Antibody replacements at the surface of a Synechococcus Nif11 domain

The antibody Fv covers a mostly helical surface of a Nif11 domain-containing protein from an unclassified Synechococcus, where tryptophans and aliphatic side chains lie among charged residues. All structures and binding effects here are computational estimates that await testing by experiment.

Target sequence: MDPRSLPVARRVALLVQALDGAKKTNEALARCSNGEEMLDVLLGASQKLGLGLTREQLSNTPPIRDWVWWKNKEAPITIGR

Starting design: VH: QVQLVQSGAEVKKPGSSVKVSCKASGGSSLGSIFSWVRQAPGQGLEWMGWINLNSGRTNYAQKFQGRVIITADESSNTAYMELNSLKSEDTAVYYCAKDPGLSKRLYTGIGPGAFYIWGQGTMVTVSS VL: DIVLTQTPLSLPVSLGDQASISCRSSQSLLNSNGSTYLHWYLQKPGQSPKLLIYKVSNRFSGVPDRFSGSGSGTDFTLKISRVEAEDLGVYFCSQASESPTITFGAGTKLELK

Co-folded model of the target and the binder:
Amino acid sequence: MDPRSLPVARRVALLVQALDGAKKTNEALARCSNGEEMLDVLLGASQKLGLGLTREQLSNTPPIRDWVWWKNKEAPITIGR
Amino acid sequence: QVQLVQSGAEVKKPGSSVKVSCKASGGSSLGSIFSWVRQAPGQGLEWMGWINLNSGRTNYAQKFQGRVIITADESSNTAYMELNSLKSEDTAVYYCAKDPGLSKRLYTGIGPGAFYIWGQGTMVTVSS
Amino acid sequence: DIVLTQTPLSLPVSLGDQASISCRSSQSLLNSNGSTYLHWYLQKPGQSPKLLIYKVSNRFSGVPDRFSGSGSGTDFTLKISRVEAEDLGVYFCSQASESPTITFGAGTKLELK
């Protein structure tokens, strides 16, 4: 079955499961300065896995939603954005 | 399987400083936030601040702003908390605690600020 | 800062009783992202705290199903359906919804009558 036909939550779960042991992706995520950079990395991973997830789908779906929120709380809002 | 091991108990005089260490071992600490939480005898838990081990970024509770310095050594997976200008009311057990690292957060669904691993605590006694 | 008020501060029970502990927040913990970062810990005598419940109602790994969490907005509850001896200690709620601060309730001591 084409994974793109699965519900968004199932596709997010597949992405999250694939991150286990994905050393280079996890290193890239750890170096992100904000949630937008983290979403860029995750979008690339979704494309590589053929999952077809959009930025909005990633940012609105647990557990990624929670982690993106927290990453944004680490970043200064006022720096040149 | 991640363990947090803290430095030993300290007895300090008022006006001095203390620096407590917290070493993480047994697993990946990438993307980890380390928090320091204290507990005075018979009292509740009081969050002091956190540090991102990888970036060195810190945030401090307002009560401790200006007196606490939290640092980290990424190469040794060790966080430090230094508290200056000690008073007798700073007598407490000082804990380090961490929330899940990046992959654990995404994999397990445990949200931020959920301290699932705690160090054993370091008793700091301030007396004249 | 968000203030978390726990009630009662002391909860005497007999083994086998149902116990209920309240945590009330000075402001809503419902974030615009739909999440609520309200967590529960147990600290047994002489031990470090341990995580019981994360994000209101999710049991952490290894926590017995007699523990349940519920609530929304400003009002949250931890329930123990049948108290066992190993459940005795101090229960804390915490919140991480207000960036960047984290706060704890004052604790509820679960103790034998």

Numbering is sequential along each chain. At the start, heavy-chain loops cover parts of the target from Val16 to Ala30 and from Asp66 to Pro76, while light-chain loops gather around target Arg65, Asp66 and Trp69. Each candidate is made from, and compared with, the working design, meaning the best so far.

1. What follows from heavy-chain p.Leu30Ile + p.Ser103Pro with light-chain p.Asn31His? Prediction: The candidate ranks lower. In the working design, heavy-chain Leu30 in CDR-H1 rests against target Glu27 and Ala30, heavy-chain Ser103 in CDR-H3 grazes target Asn26, and light-chain Asn31 in CDR-L1 meets target Trp69. The variant has no reliable pose, so its contacts are unknown.

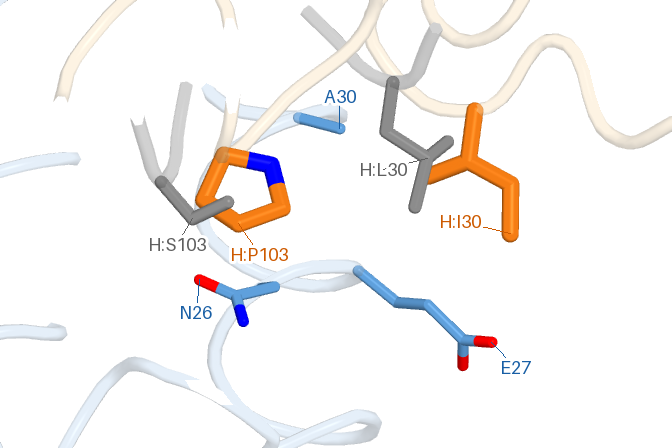
Heavy-chain p.Leu30Ile + p.Ser103Pro, with old side chains gray and new ones orange, beside target Asn26, Glu27 and Ala30 in blue. Dashes in these pictures mark polar contacts in a single prediction; only those that persist from model to model count as bonds in the text.

2. How does heavy-chain p.Leu30Ile + p.Arg57Lys with light-chain p.Asn31His fare? Prediction: Predicted binding is weaker. Heavy-chain Arg57 in CDR-H2 lies against target Pro76, and lysine keeps its charge but lacks the flat guanidinium group. The complex is too uncertain to interpret, though the replacements shared with candidate 1 come under suspicion.

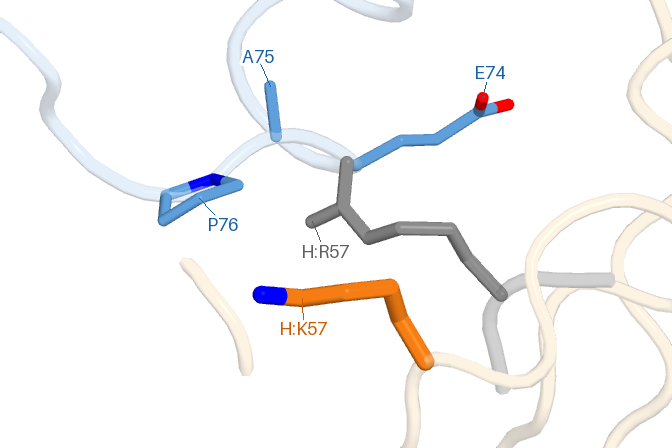
Heavy-chain p.Arg57Lys beside target Glu74, Ala75 and Pro76.

3. What does heavy-chain p.Gly31Tyr + p.Ile33Arg + p.Tyr107Ala do? Prediction: The predicted effect is negative. Heavy-chain Gly31 skims target Ala30, heavy-chain Ile33 meets target Glu74, and heavy-chain Tyr107 covers target Val16, Gln17 and Asp20. Crowding CDR-H1 or stripping a ring from CDR-H3 could each hurt, but no dependable structure distinguishes them.

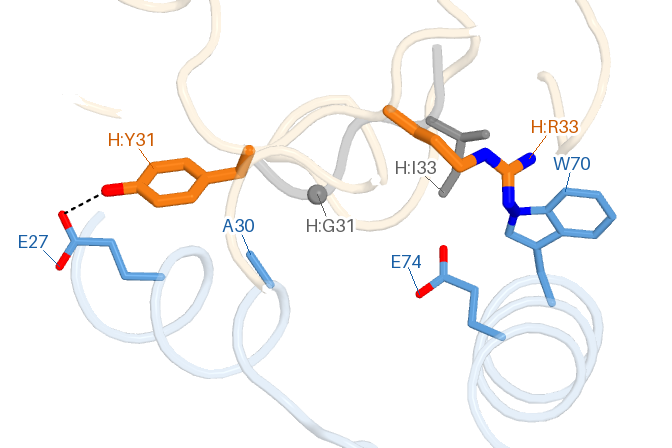
Heavy-chain p.Gly31Tyr + p.Ile33Arg with target Glu27, Ala30, Trp70 and Glu74.

4. Where does heavy-chain p.Leu30Met + p.Gly109Tyr rank? Prediction: It ranks lower, and its placement is unresolved. Methionine is more flexible than the leucine lying on target Glu27 and Ala30. Heavy-chain Gly109 in CDR-H3 only brushes target Pro63, yet the loop may depend on glycine's small size or backbone freedom.

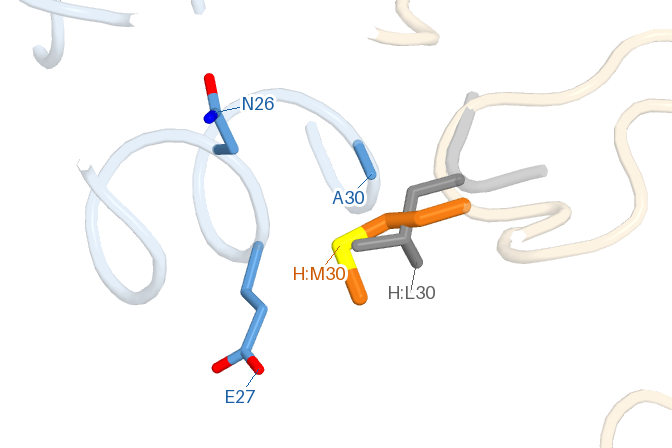
Heavy-chain p.Leu30Met near target Asn26, Glu27 and Ala30.

5. What about heavy-chain p.Arg57Val + p.Pro112Asn with light-chain p.Asn33Trp? Prediction: The set is predicted to be deleterious. Heavy-chain Pro112 in CDR-H3 sits against target Asp66, Trp69 and Trp70, and light-chain Asn33 makes a backbone hydrogen bond with target Arg65. The new contacts cannot be trusted, but asparagine gives up a rigid ring suited to aromatic neighbours, tryptophan adds considerable bulk, and valine may fall short of target Pro76.

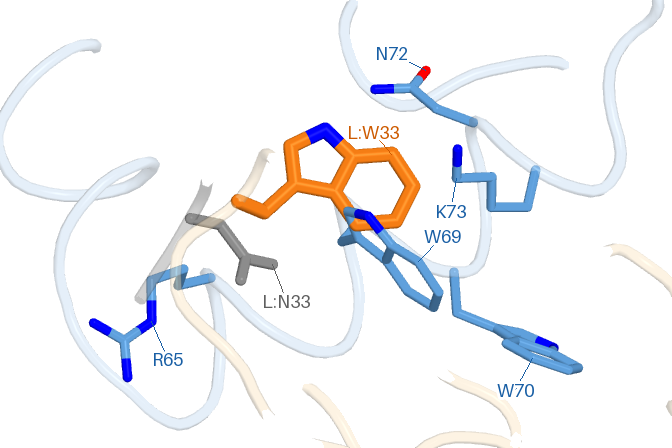
Light-chain p.Asn33Trp, overlaid on the working design's pose, with target Arg65, Trp69 and Trp70.

6. How does heavy-chain p.Leu102Phe + p.Gly109Ile + p.Pro112Arg compare? Prediction: Predicted binding is weaker. Heavy-chain Leu102 nestles against target Asn26, Leu29 and Ala30. All three replacements enlarge CDR-H3 residues, so crowding is plausible and may outweigh any attraction between arginine and target Asp66. No convincing pose is available to check this.

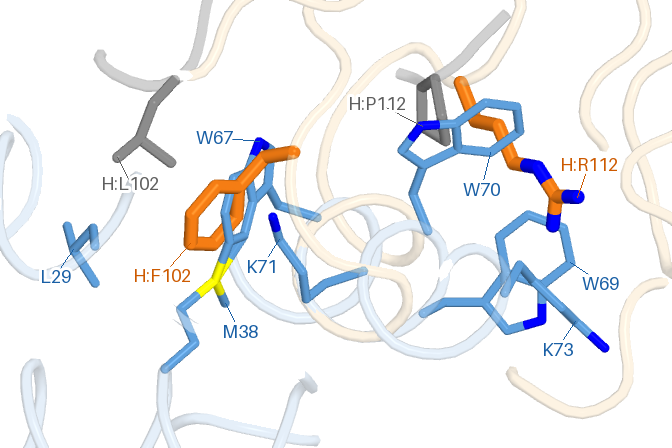
Heavy-chain p.Leu102Phe + p.Pro112Arg, overlaid on the working design's pose, with target Leu29, Trp67, Trp69 and Trp70.

7. What comes of heavy-chain p.Leu30Ile with light-chain p.Asn33Ser? Prediction: The pair is predicted to be neutral and is not kept. Heavy-chain Ile30 holds target Glu27 while trading Ala30 for Asn26. Light-chain Ser33 preserves the contacts with target Arg65 and Trp69 and adds a hydrogen bond to Asp66. Losses elsewhere may offset this, including the bond from light-chain Ser35 to target Arg65 and the contact of heavy-chain Pro112 with target Trp69.

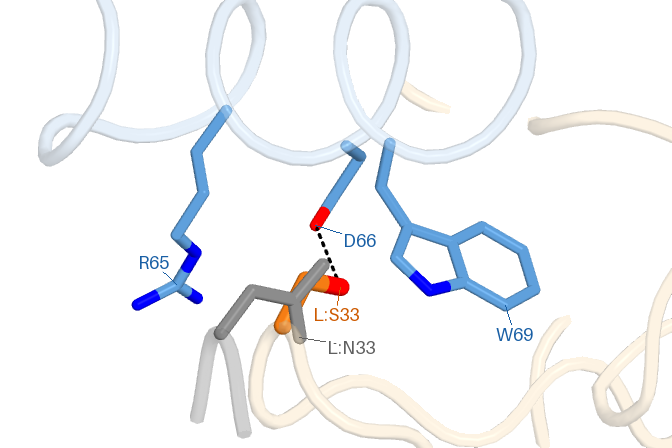
Light-chain p.Asn33Ser beside target Arg65, Asp66 and Trp69.

8. And heavy-chain p.Arg57Lys with light-chain p.Asn33Ser? Prediction: It ranks about the same, so the starting sequence remains the working design. The lysine leaves target Pro76 for Ala75 and a hydrogen bond to the backbone of target Ser33. The new serine again bonds to target Asp66, while light-chain Tyr37 loses its packing there. Since heavy-chain Ile30 and Lys57 are each tolerated alongside this serine, light-chain His31 may explain candidates 1 and 2, although it is not tested alone.

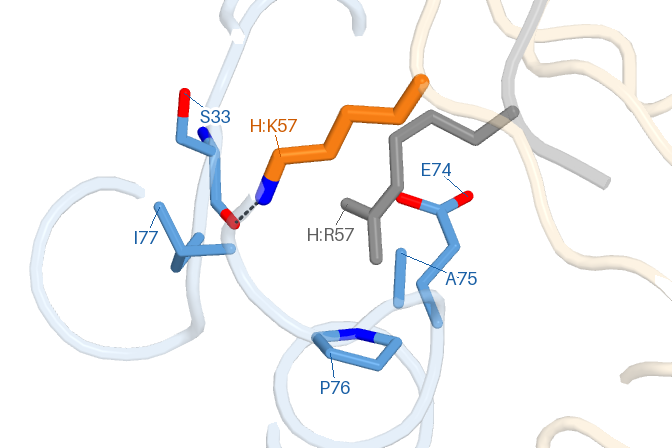
Heavy-chain p.Arg57Lys with target Ser33, Ala75 and Pro76.

9. What is the effect of heavy-chain p.Trp50Lys + p.Gly109Val + p.Pro112Phe? Prediction: The predicted effect is negative, and the binding geometry is unclear. Heavy-chain Trp50 in CDR-H2 leans on target Glu74. Lysine could pair with that acid but sacrifices a broad ring, while replacing both glycine and proline may reshape CDR-H3.

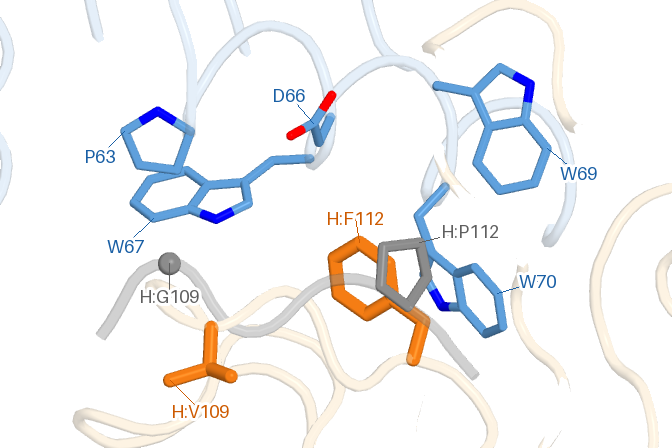
Heavy-chain p.Gly109Val + p.Pro112Phe near target Pro63, Asp66, Trp69 and Trp70.

10. How does heavy-chain p.Leu102Ile + p.Tyr107Glu + p.Pro112Ile perform? Prediction: This candidate ranks lower. Without a settled pose, the reasons are conjecture. Glutamate could repel target Asp20, which the original tyrosine touches, and the branched isoleucines may fit poorly against target Leu29 and the target's tryptophans.

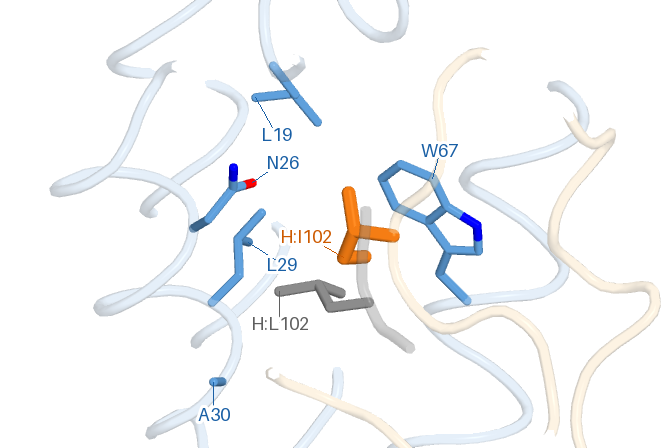
Heavy-chain p.Leu102Ile among target Asn26, Leu29, Ala30 and Trp67.

11. What happens with heavy-chain p.Leu106Lys and light-chain p.Ile102Met? Prediction: Together they are predicted to be deleterious. Heavy-chain Leu106 in CDR-H3 contacts target Leu19 and Trp67, whereas light-chain Ile102 in CDR-L3 hardly reaches target Trp70. Putting a charge against a hydrophobic patch seems the likelier cost, though the variant cannot be placed reliably.

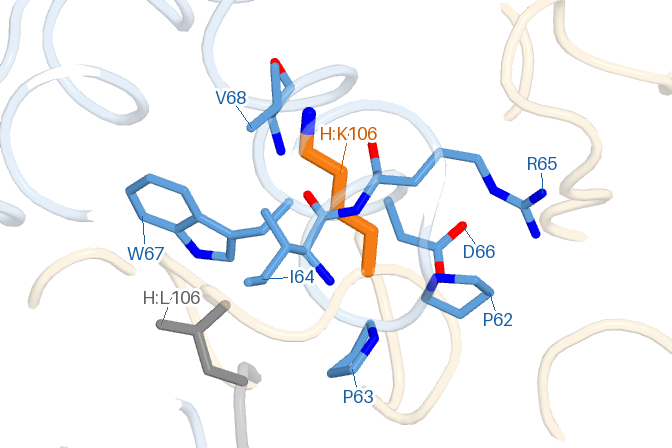
Heavy-chain p.Leu106Lys, overlaid on the working design's pose, near target Pro63, Ile64 and Trp67.

12. Where does heavy-chain p.Leu106Phe + p.Pro112Leu with light-chain p.Ile102Val stand? Prediction: Its predicted binding is weaker. All three positions border target tryptophans and stay hydrophobic, yet no well-defined complex emerges. This suggests that the surface needs a particular shape as well as nonpolar chemistry.

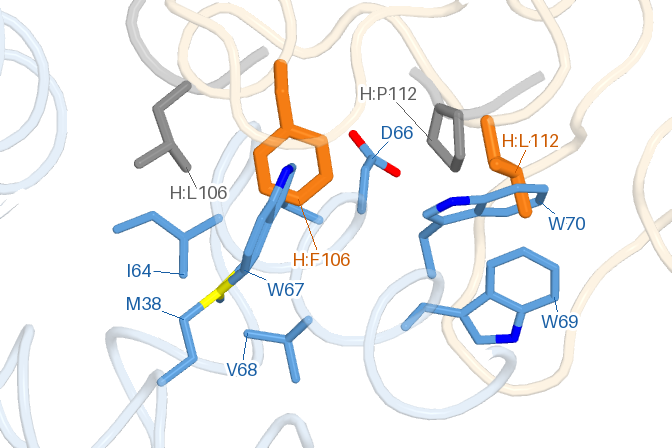
Heavy-chain p.Leu106Phe + p.Pro112Leu, overlaid on the working design's pose, with target Ile64, Trp67, Trp69 and Trp70.

13. What does heavy-chain p.Arg57Lys + p.Ser103Pro + p.Lys104Glu do? Prediction: It ranks far higher, and all three replacements enter the working design. Where serine only grazes target Asn26, heavy-chain Pro103 settles against target Leu19 and Asn26, and it may also stiffen CDR-H3. Target Trp67 gains contact with heavy-chain Asp99 and Pro112 while losing heavy-chain Leu106. Heavy-chain Lys57 gives up target Pro76 for marginal contacts, and heavy-chain position 104 has no steady partner before or after, so any effect of its charge reversal is unexplained by contacts. Proline is a tempting explanation, but it also appears in the lower-ranking candidate 1, and the credit belongs to the combination.

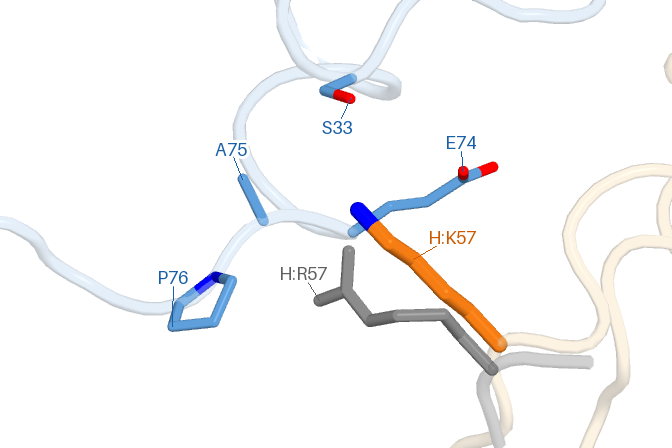
Heavy-chain p.Arg57Lys beside target Ser33, Glu74, Ala75 and Pro76.

14. How does heavy-chain p.Asp99Tyr + p.Arg105Val with light-chain p.Asn31Asp fare? Prediction: Predicted binding is much weaker. Heavy-chain Val105 still touches target Trp67 but lacks arginine's backbone hydrogen bond to it. Heavy-chain position 99 leaves that tryptophan to hydrogen-bond with target Trp70 and Glu74, while heavy-chain Ile33 and Trp50 lose target Trp70. Light-chain position 31 stays on target Trp69. The new bonds apparently fail to repay the disturbance around the tryptophans.

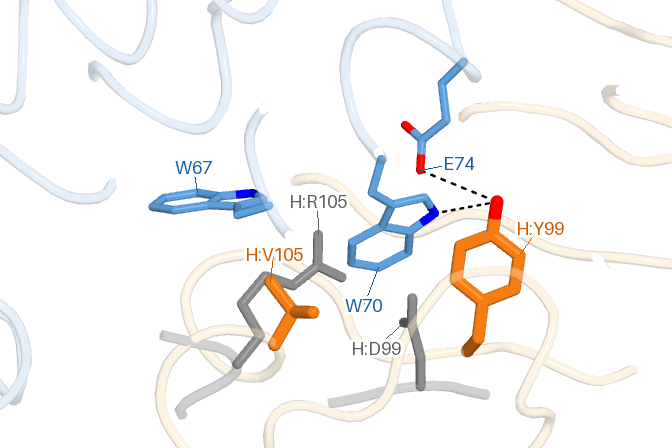
Heavy-chain p.Asp99Tyr + p.Arg105Val with target Trp67, Trp70 and Glu74.

15. What about heavy-chain p.Asn54Ala + p.Leu102Trp with light-chain p.Ser35Tyr? Prediction: The predicted effect is strongly negative. Heavy-chain Trp102 keeps target Leu29 and Ala30 and reaches Trp67, but the pose shifts, separating heavy-chain Asp99 from target Trp67 and heavy-chain Trp50 from target Trp70. Light-chain Tyr35 merely rests on target Asp66, where serine makes a hydrogen bond, and heavy-chain position 54 remains peripheral. The larger rings may push the antibody out of register.

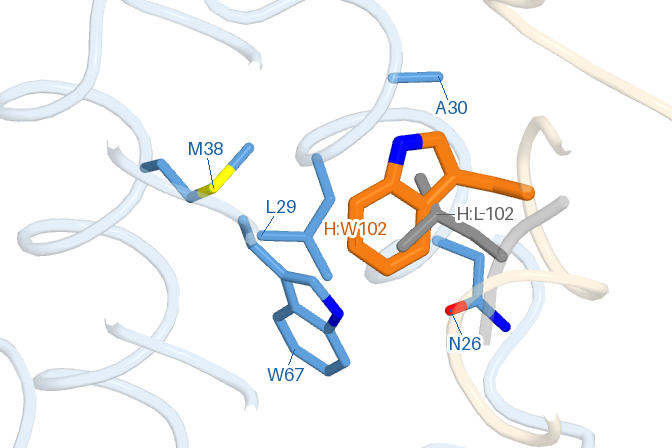
Heavy-chain p.Leu102Trp among target Leu29, Ala30, Met38 and Trp67.

16. What comes of heavy-chain p.Tyr107Arg with light-chain p.Ala96Leu? Prediction: The pair is predicted to be beneficial and joins the working design. Heavy-chain Arg107 keeps tyrosine's contact with target Val16 and adds a salt bridge to Asp20, suiting a site with a nonpolar side chain beside an acid. In CDR-L3, light-chain Leu96 lies against target Trp69 and Trp70, where alanine scarcely reaches the former. Heavy-chain Leu106 regains target Trp67, though light-chain Asn31 loses target Trp69. Either replacement, or both, could supply the gain.

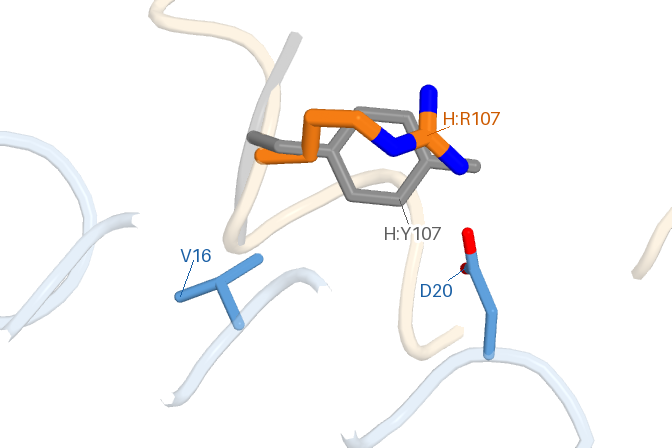
Heavy-chain p.Tyr107Arg beside target Val16 and Asp20.

17. How does heavy-chain p.Thr108Arg with light-chain p.Tyr37Ala + p.Leu96Ile compare? Prediction: It ranks far lower and is set aside. Light-chain Ala37 touches target Trp70 but loses tyrosine's hydrogen bond to target Asp66 and its packing against Asp66 and Trp69. Light-chain Ile96 keeps only target Trp70, and heavy-chain Arg108 finds no lasting partner where threonine skims target Pro63. A loosened hold on target Asp66 and Trp69 is the likely cause.

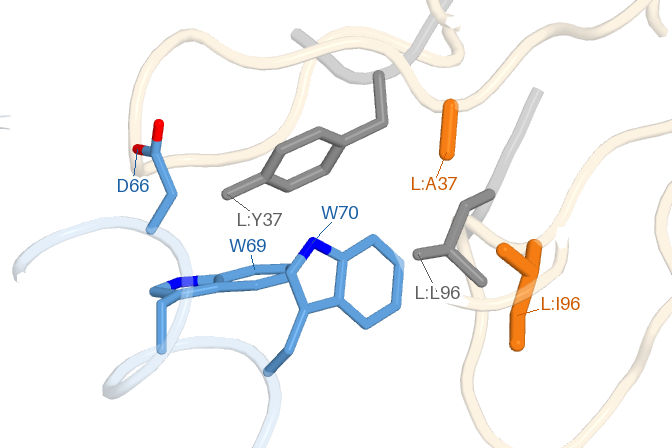
Light-chain p.Tyr37Ala + p.Leu96Ile with target Asp66, Trp69 and Trp70.

The best design overall is candidate 16, which carries heavy-chain p.Arg57Lys + p.Ser103Pro + p.Lys104Glu + p.Tyr107Arg and light-chain p.Ala96Leu. It ranks far higher than the start, and its interface is predicted with confidence.

Final design: VH: QVQLVQSGAEVKKPGSSVKVSCKASGGSSLGSIFSWVRQAPGQGLEWMGWINLNSGKTNYAQKFQGRVIITADESSNTAYMELNSLKSEDTAVYYCAKDPGLPERLRTGIGPGAFYIWGQGTMVTVSS VL: DIVLTQTPLSLPVSLGDQASISCRSSQSLLNSNGSTYLHWYLQKPGQSPKLLIYKVSNRFSGVPDRFSGSGSGTDFTLKISRVEAEDLGVYFCSQLSESPTITFGAGTKLELK

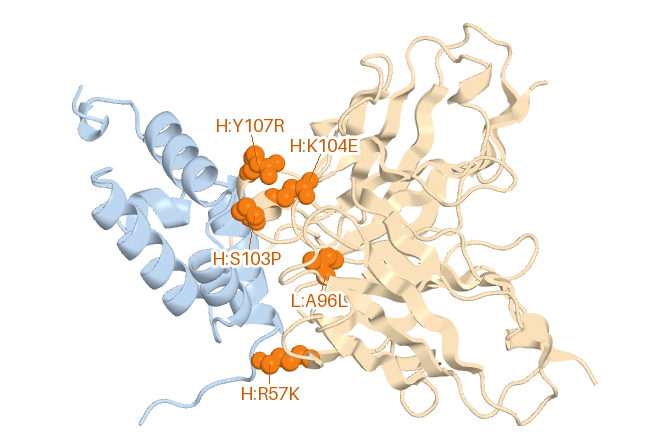
The whole final complex, with the target pale blue, the antibody pale orange and side chains that differ from the start as orange spheres.

What does this target want from a binder? The predictions favor closely fitted packing around target Trp67, Trp69 and Trp70, supplied by heavy-chain Ile33, Trp50, Asp99, Arg105, Leu106 and Pro112 and by light-chain Tyr37 and Leu96. Over target Leu19, Asn26, Leu29 and Ala30, they favor moderately sized nonpolar residues, as in heavy-chain Leu102 and Pro103.

They also favor matched partners for the target's charges. Target Asp66 takes hydrogen bonds from light-chain Ser35 and Tyr37 and a salt bridge from light-chain Lys55. Target Asp20 pairs with heavy-chain Arg107, target Lys73 with light-chain Glu98, and target Glu74 with the hydrogen-bonding heavy-chain Asn52.

The predictions disfavor candidates that replace heavy-chain Leu102, Leu106, Gly109 or Pro112, disturb heavy-chain Asp99 and Arg105, or give up light-chain hydrogen bonds to target Asp66. Because every replacement comes with others, these are patterns across combinations. They favor preserving the packed core and its polar anchors while extending small, lightly engaged side chains such as heavy-chain Ser103 and light-chain Ala96 toward nearby nonpolar surface.